A histidine sits in a helix of this target, a phosphotransferase family protein from Staphylococcus, just past a loop that holds a second histidine. Around it lies a largely helical surface where arginines and lysines mingle with threonines and leucines. The binder is an antibody Fv, the paired heavy-chain and light-chain variable domains. All the structures and binding effects described here are computed, and none has been measured.

The target sequence: IETGEVVTAQHWKNGRELSFKEMHQKRVAQLLKKIHNSKTLLNMLKRMEMEPITPTIMLRKINASLSREVLTHHVVRKALTYLEEHLPILDSRFFTVVHGDVNHNNWLLSDRDELYLVDWEGAMIADPAIDIGMLLSNYVPEQQWSEWLNIYGANDTIELQKRMKWYTVIQSIGMVQWYEEQKRYKDMNTWLKFLNEVMTNNAFI

The starting antibody: VH: QVQLKESGPGLVAPSQSLSITCTVSGFSLTKVIVNWIRQPPGKGLEWLGMILKNGETLYNSALKSRLSITKDNSKSQVFLKMNSLQTDDTARYYCAREQGTYKEDDLLDYWGQGTLVTVSA VL: DIQMTQTTSSLSASLGDRVTISCRASHDIFDDVNWYQQKPDGTLKLLIYYASKLQSGVPSRFSGSGSGTDYSLTISNLEQEDVATYFCQQDFKVPLTFGGGTKLEIK

Modelled complex:
Amino acid sequence: IETGEVVTAQHWKNGRELSFKEMHQKRVAQLLKKIHNSKTLLNMLKRMEMEPITPTIMLRKINASLSREVLTHHVVRKALTYLEEHLPILDSRFFTVVHGDVNHNNWLLSDRDELYLVDWEGAMIADPAIDIGMLLSNYVPEQQWSEWLNIYGANDTIELQKRMKWYTVIQSIGMVQWYEEQKRYKDMNTWLKFLNEVMTNNAFI
Amino acid sequence: QVQLKESGPGLVAPSQSLSITCTVSGFSLTKVIVNWIRQPPGKGLEWLGMILKNGETLYNSALKSRLSITKDNSKSQVFLKMNSLQTDDTARYYCAREQGTYKEDDLLDYWGQGTLVTVSA
Amino acid sequence: DIQMTQTTSSLSASLGDRVTISCRASHDIFDDVNWYQQKPDGTLKLLIYYASKLQSGVPSRFSGSGSGTDYSLTISNLEQEDVATYFCQQDFKVPLTFGGGTKLEIK
């Protein structure tokens, strides 16, 4: 599935990825808003018979898939407790197309200065806070979150920040698991440190 | 009032199985993690394993093939079973509570008194 | 597995003294270390968690410090009731592992 502005193979080869610092730009928030509001993309996912992915489903999946090696880490067990106790209860009417992997390597800038989001393997019908939280927590200084959210078209509420934190925690556990499976233990340890920082950080509240 | 109390057989012959019951009060087993630790006479502490809130278990790999930890939430009991006992399994066996919170309070905050198990022919 | 080393196995001190017990981890454990007191009758009590946080009900003369691989427990103004063996324990990753213990005696 391709969304946002379509990129041909020829145009993609003549462009570049965004840098870490460029993810702060207004046009990133604007494209993400466009994607999340796209009825065309939402209808495409519905025709593929995708079911909405709720926090309950996400938690069930992570509990079922975590290896015993990952569970040996204290911060992972603490994070799982956090996820259970703070499980968001959501109205599915707010579910949208969600990319699921909005890291800077998936944002292409064409030689015509046109911005595209690629690599839609993880696309789902879910809470847009999944993408927003990943982008803000990794790329935007907290002092600028309200401004970014205003450009995106959302209110910076305590409730939104709690959802973003919840998704950041569950995704971080997923990254620990992924790197453990790849036997990339240095990268796994980096994500364990990040997870610990998120768990002890009061910035979301 | 939080309490844990171990109850075991005292004396066991080599090659037989050990069963110890940890009876708890003042908290729910569904809300905590319970750990088993032993101490041979005159020696240090050795962690044996834990049972998580949801009933999943993690074991000390050196003893994994011989250990089973289970619990009955409705009876407020946690069970340690160890097979193929040898004389070097002689130790005081403790159960200890881990609160299992997501904050910095995650620790073995309450211990049972320990029960001595002697493995002797 | 993460090894925890307490190089001092026994220590004698006088009432009112300040004593420090050291503990070294084989790997960085990110302050996830606890300290326990074992009285002569075998009972165990948590004193310090997460390297430096005092457990509720523990006298303030107990304190913990350290980072990385090096940690310590300090007992100031030593009292007779402090006669015990003291263990450090890493909680970063299972298997949970303990130092060998430091037995504290009063001269």

Residues are numbered sequentially along each chain, not by an antibody scheme. That helical histidine is target His74, and in the starting model it is met by heavy-chain Asp106 and light-chain Asp32, Asp91 and Phe92. Heavy-chain CDR-H2 lies along target Arg68, Leu71 and Arg77, while CDR-H3 reaches toward target Thr81 and Tyr82. Each design is built on, and compared with, the best one so far, called the template.

What happens with heavy-chain L58E/G100R/T101Q/K103D? The design is predicted to bind far worse, and it cannot be placed reliably on the target. In the template, Leu58 in CDR-H2 rests against target Leu71, and the backbone of Gly100 in CDR-H3 hydrogen-bonds to target Thr81. Thr101 and Lys103 only graze the surface. A charge beside a leucine, or a long arginine where glycine had no side chain, could each be costly.

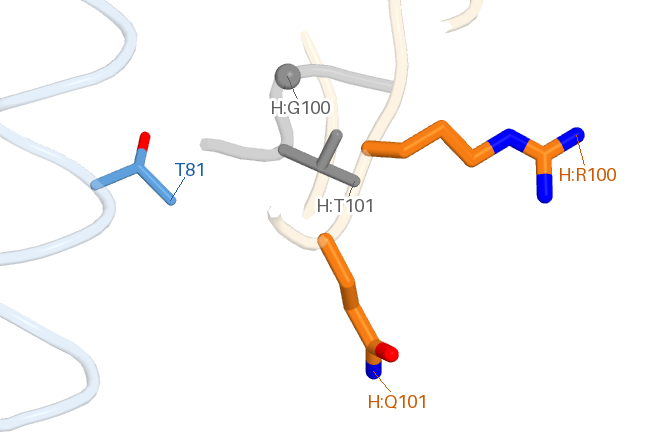
Heavy-chain G100R/T101Q overlaid on the template's pose near target Thr81, with old side chains gray, new ones orange and target residues blue. Throughout, dashed lines are the polar contacts of just the one model drawn; the description keeps to bonds found in a majority of the models.

How about heavy-chain E98S/T101P with light-chain Y50F/F92H? These are predicted to be severely damaging, leaving no dependable model of the complex. Three of the original residues make only glancing contact, but Phe92 in CDR-L3 leans on target His73 and shares a backbone hydrogen bond with target His74. A smaller, more polar histidine may cover that loop less well, and proline could also distort CDR-H3.

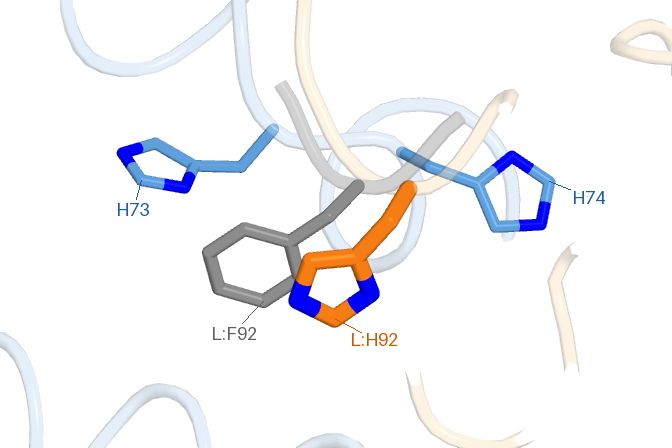
Light-chain F92H beside target His73 and His74.

What do heavy-chain T57W/Y102M and light-chain D32K do? Predicted binding is much worse, and the antibody's position becomes uncertain. Thr57 hydrogen-bonds through its backbone to target Arg68, while Tyr102 lies against target Tyr82, Glu85, His86 and Met199 and hydrogen-bonds to His86. Asp32 in CDR-L1 is a hydrogen-bond partner of target His74. Lysine cannot accept a hydrogen bond as aspartate does, and it brings positive charge to an already basic site, which makes it one plausible culprit.

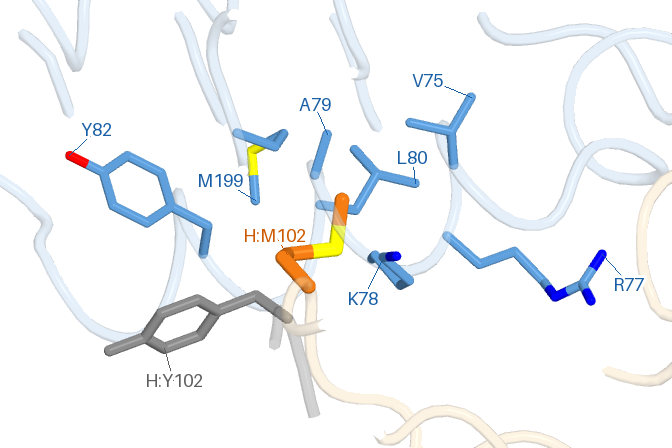
Heavy-chain Y102M overlaid on the template's pose, with target Val75, Arg77, Lys78, Tyr82 and Met199 among the residues drawn.

How does heavy-chain K53G/T57E/L58G/Y102Q fare? It is predicted to bind far worse, with no trustworthy placement. The glycines remove the lysine that hydrogen-bonds to target Thr81 and the leucine that covers target Leu71, and they may loosen CDR-H2 as well. With the residue facing target Arg68 and the CDR-H3 tyrosine also replaced, the cause cannot be narrowed down.

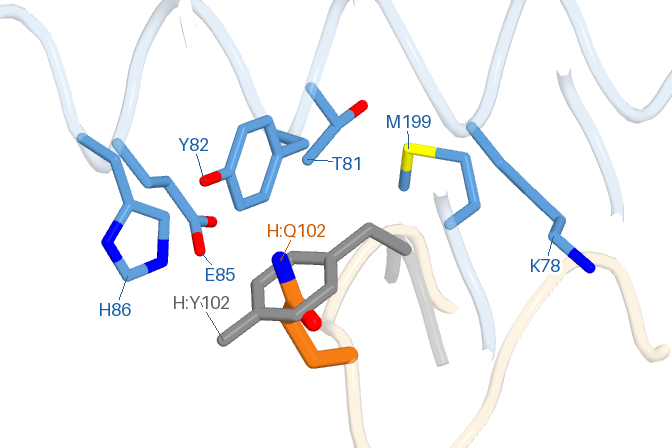
Heavy-chain Y102Q overlaid on the template's pose near target Lys78, Thr81, Tyr82, Glu85, His86 and Met199.

What about heavy-chain Y102N with light-chain F30E? The pair is predicted to be highly damaging, and no clear binding arrangement emerges. Asparagine is too short to span the patch that Tyr102 covers. Phe30 in CDR-L1 rests on target Lys193, and although glutamate looks like a natural partner for lysine, it offers little to the hydrocarbon stem of that side chain. Either substitution, or both, could be responsible.

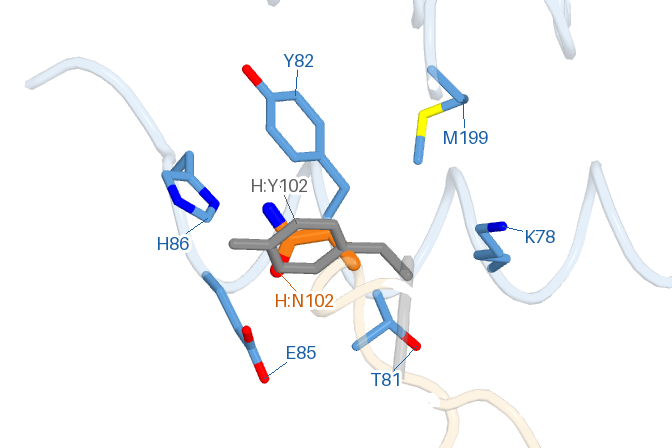
Heavy-chain Y102N with target Lys78, Thr81, Tyr82, Glu85, His86 and Met199.

Where does heavy-chain T57D/L58D/G100S/Y102L lead? To much worse predicted binding, again without a reliable complex. Two aspartates near target Arg68 might seem attractive, but one replaces the nonpolar contact with target Leu71. Serine and leucine meanwhile alter the CDR-H3 stretch facing target Thr81 and Tyr82. This is the third losing design to strip the hydrophobic side chain from heavy-chain position 58, though always in company.

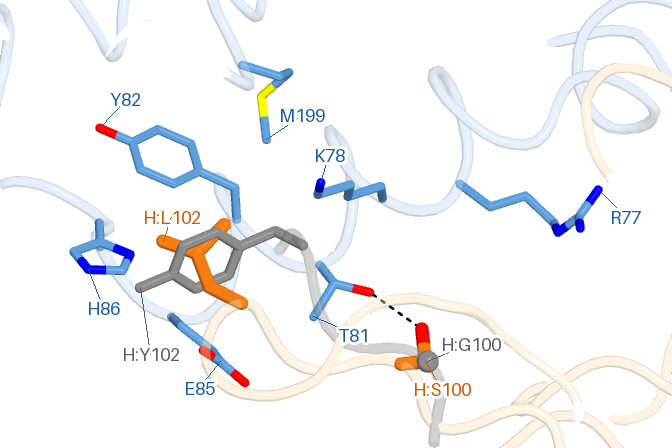
Heavy-chain Y102L/G100S near target Arg77, Lys78, Thr81, Tyr82, Glu85, His86 and Met199.

What is the effect of light-chain D32S/D91Q/F92K/V94F? The prediction is a steep loss of binding, with the docking left unresolved. All four original residues engage one short stretch of the target: Asp32, Asp91 and Phe92 hydrogen-bond to His74, and Val94 pairs its backbone with Thr72. Backbone bonds can survive a substitution in principle, but they need close approach, which a bulkier residue at 94 or a charged one at 92 may disturb.

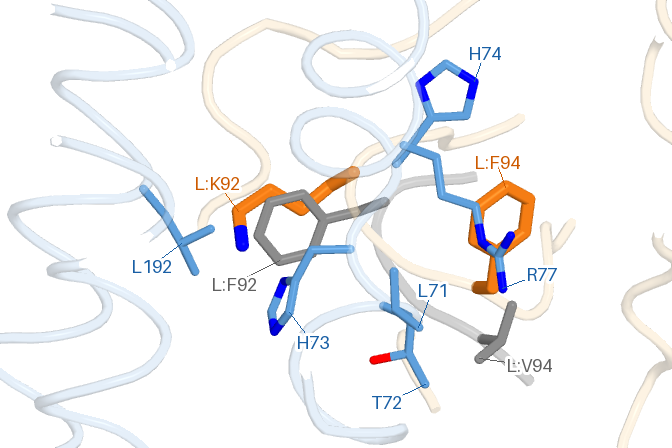
Light-chain V94F/F92K with target Leu71, Thr72, His73, His74, Arg77 and Leu192.

And heavy-chain M50E/E104N? This design is predicted to bind far worse, and its position on the target is in doubt. Met50 lies against target Arg77, while Glu104 only brushes target Thr200. Glutamate could in theory pair with the arginine, but position 50 sits at the base of CDR-H2, where a charge may be hard to bury. The second substitution also removes an acid near a basic surface.

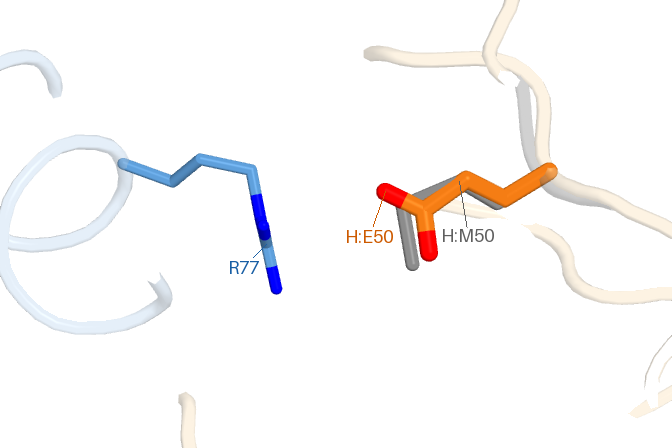
Heavy-chain M50E overlaid on the template's pose beside target Arg77.

What comes of heavy-chain T101S/D106G/L108F, all in CDR-H3? The set is predicted to be damaging, though less drastically than the earlier ones. Asp106 had nestled against target His74 and hydrogen-bonded to it, whereas none of the three new residues keeps a lasting contact. Light-chain Asp91 also loses its backbone bond to His74. Heavy-chain Glu98 gains a salt bridge to target Arg77, but this apparently does not offset the looser hold on the histidine.

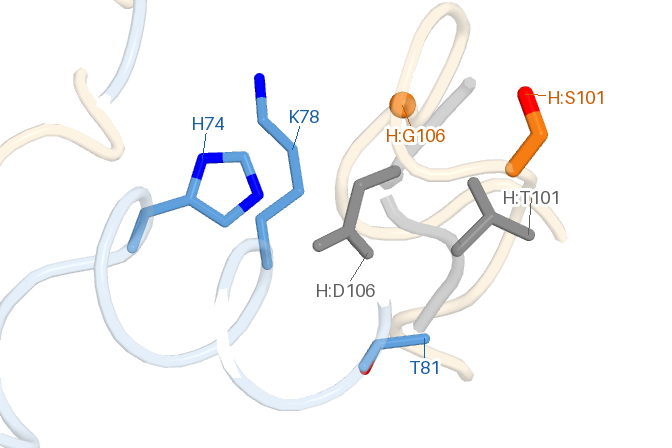
Heavy-chain D106G/T101S near target His74, Lys78 and Thr81.

What happens with heavy-chain L58F/Y102K and light-chain F30L/S52K? The design is predicted to bind better, and all four substitutions enter the template. Where Leu58 touched target Leu71, Phe58 spreads across Arg68, Leu71 and Thr72. A broad ring suits such a patch of methyl groups and arginine stem, so it is a likely contributor. Leu30 keeps the contact with target Lys193, and heavy-chain Glu98 forms a salt bridge to target Arg77.

Neither new lysine holds on to the target, and heavy-chain Gly100 loses its bond to target Thr81. The extensive contacts of Tyr102 are therefore dispensable in this setting, a warning against blaming its loss for the earlier results.

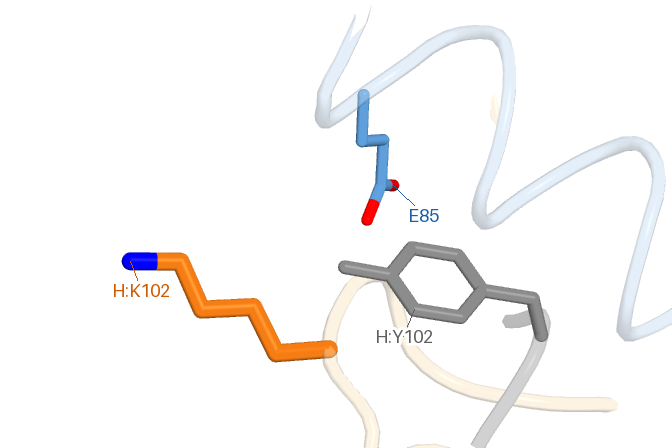
Heavy-chain Y102K near target Glu85, with the previous binder overlaid on the new pose.

How does heavy-chain K53Q/K102R/K103Y do on this template? It is predicted to bind far worse. Gln53 preserves the hydrogen bond to target Thr81, and Arg102 just reaches target Glu85. Tyr103, replacing a lysine with no persistent contact, settles against target Lys78 and Met199 and hydrogen-bonds to Lys78 and Asn202. These added contacts do not explain the loss.

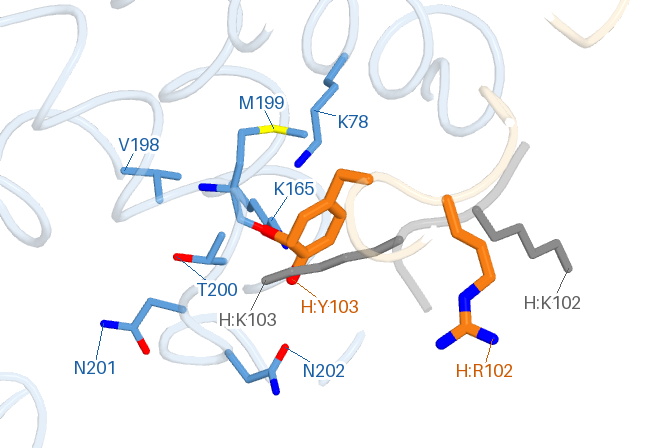
Heavy-chain K103Y/K102R with target Lys78, Lys165 and the stretch from Val198 to Asn202.

What about heavy-chain E56N with light-chain D91F? The pair is predicted to be advantageous and is carried forward. Glu56, which began with a salt bridge to target Arg68, only skims the target by this stage, and Asn56 makes no regular contact. Phe91 gives up the aspartate's hydrogen bonds to target His74 but still presses against it, and heavy-chain Asp106 picks up a hydrogen bond there. The histidine may be content with nonpolar cover on one side if it has polar partners elsewhere.

The contacts with target Arg77 also change: heavy-chain Phe58 now reaches it, while Met50 and Glu98 let go. Heavy-chain Lys53 releases target Thr81.

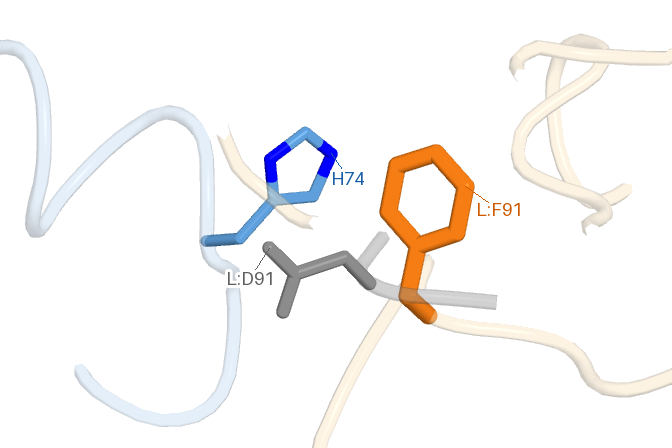
Light-chain D91F beside target His74.

What do heavy-chain F58Q and light-chain Y50D bring? Much worse predicted binding, along with a shift in the antibody's position. Gln58 hydrogen-bonds to the backbone of target Arg68 and still touches Thr72, but it no longer covers Leu71 or Arg77. In CDR-L2, Asp50 loses the tyrosine's faint contacts with target His74 and Lys78. Heavy-chain Lys53 gains polar bonds to target Thr81 and Glu84, while Asp106 loses its bond to His74. The new polar contacts seem a poor exchange for the aromatic cover.

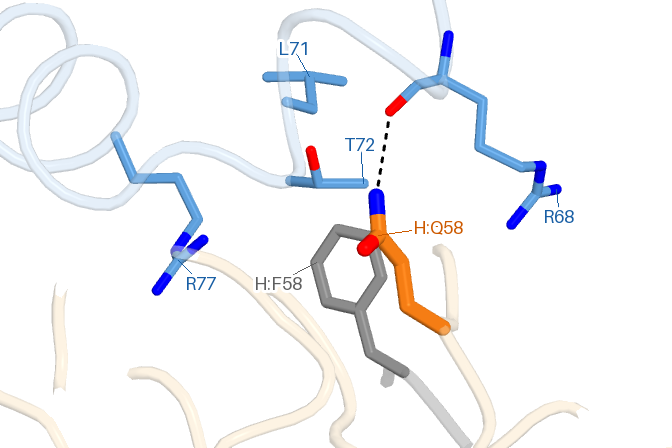
Heavy-chain F58Q with target Arg68, Leu71, Thr72 and Arg77.

How does heavy-chain K103L combine with light-chain F91L/K93S? The result is predicted to bind better and becomes the template. Lys103 had no stable partner, whereas Leu103 tucks in among target His74, Val75, Lys78 and Thr200. A compact nonpolar side chain plausibly suits this spot better than a positive charge beside Lys78. Nearby, heavy-chain Gly100 and Asp106 gain contacts with Lys78, and Glu104 settles on Thr200.

The light chain gives ground. Leu91 only grazes target His74, and Ser93 drops the salt bridge to target Glu69 and most of its contact with Thr72 and His73. That points to Leu103 as the source of the gain, although it is not tested alone.

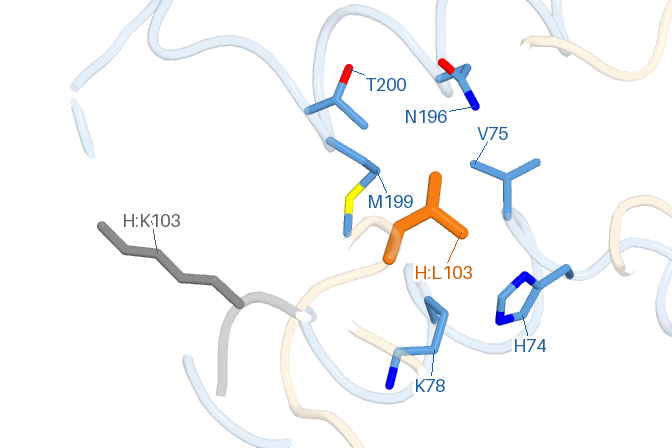
Heavy-chain K103L among target His74, Val75, Lys78, Asn196, Met199 and Thr200, with the previous binder overlaid on the new pose.

What follows from heavy-chain F58E/D106W with light-chain F92N? They are predicted to be severely damaging, and no credible complex remains. Phe58 had covered the patch around target Leu71, and Phe92 had rested on target His73. Asp106 had both a hydrogen bond to target His74 and a salt bridge to Lys78. Tryptophan is far larger and cannot make that salt bridge, so the design probably mismatches the surface in several places at once.

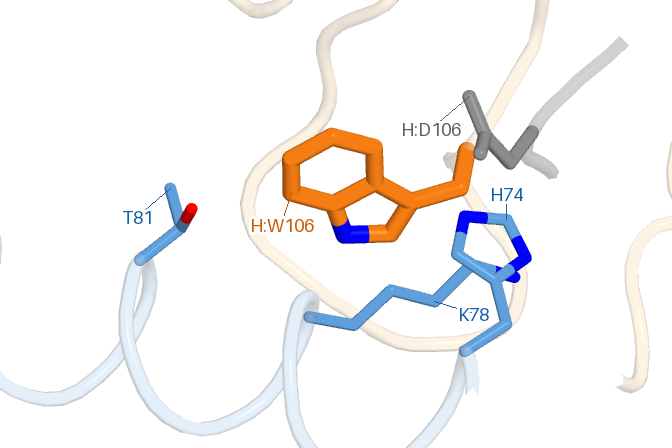
Heavy-chain D106W near target His74, Lys78 and Thr81.

And heavy-chain L103Y/D109A with light-chain S93K? This design is predicted to bind worse, so the template stands. The antibody shifts, and Tyr103 lies against target Lys78, Thr81, Tyr82, His86 and Met199, with a backbone bond to Glu85, abandoning the leucine's contacts with His74, Val75 and Thr200. Position 109 stays out of contact. Lys93 restores the salt bridge to target Glu69, but heavy-chain Gly100, Glu104 and Asp106 each lose an interaction. Tyrosine at 103 appears in two losing designs, both times turned toward Met199, which suggests that it fits the leucine's niche poorly.

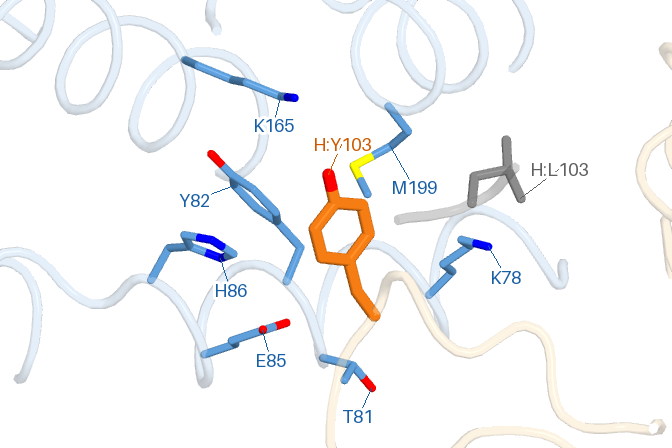
Heavy-chain L103Y with target Lys78, Thr81, Tyr82, Glu85, His86, Lys165 and Met199, the previous binder overlaid on the new pose.

The best design overall carries heavy-chain E56N/L58F/Y102K/K103L and light-chain F30L/S52K/D91L/K93S. It is predicted to bind far better than the starting antibody, and its interface is modelled with confidence.

Its sequence: VH: QVQLKESGPGLVAPSQSLSITCTVSGFSLTKVIVNWIRQPPGKGLEWLGMILKNGNTFYNSALKSRLSITKDNSKSQVFLKMNSLQTDDTARYYCAREQGTKLEDDLLDYWGQGTLVTVSA VL: DIQMTQTTSSLSASLGDRVTISCRASHDILDDVNWYQQKPDGTLKLLIYYAKKLQSGVPSRFSGSGSGTDYSLTISNLEQEDVATYFCQQLFSVPLTFGGGTKLEIK

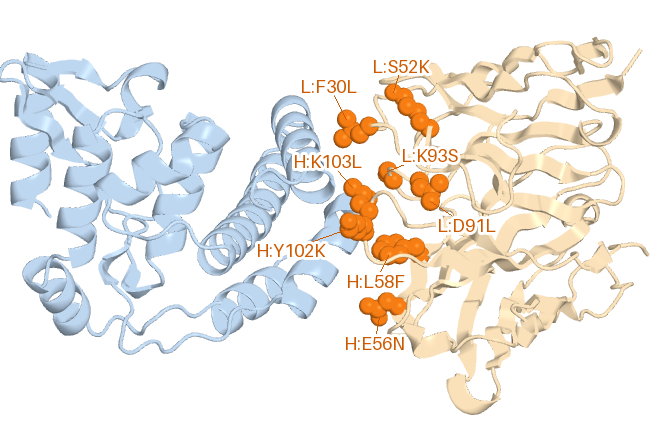
The whole final complex, with the target pale blue, the binder pale orange and side chains that differ from the start shown as orange spheres.

Since every design changes several residues, the preferences of single positions remain inferences. The predictions favor an aromatic ring at heavy-chain 58, across target Arg68, Leu71, Thr72 and Arg77, and a compact hydrophobic side chain at heavy-chain 103, among target His74, Val75, Lys78 and Thr200. They favor keeping heavy-chain Asp106 and light-chain Asp32 as hydrogen-bond partners for His74, with Asp106 also pairing with Lys78. Light-chain Phe92 and Val94 hold the target's Thr72 to His74 stretch through backbone bonds and close packing, while heavy-chain Thr57 and Gly100 add backbone bonds to Arg68 and Lys78. At the other edge, a nonpolar residue at light-chain 30 covers target Lys193, and light-chain Tyr50 meets target Asn196 and Thr200.

The predictions disfavor polar residues or glycine at heavy-chain 58, tyrosine at heavy-chain 103, and replacing heavy-chain Asp106 or light-chain Asp32 or Phe92. They give little reason to chase the target's Tyr82 and His86 patch or a salt bridge to its Glu69, and none to swap nonpolar contacts for acids simply because the target is basic. What they favor is close nonpolar cover, with a few well-placed acids around target His74 and Lys78.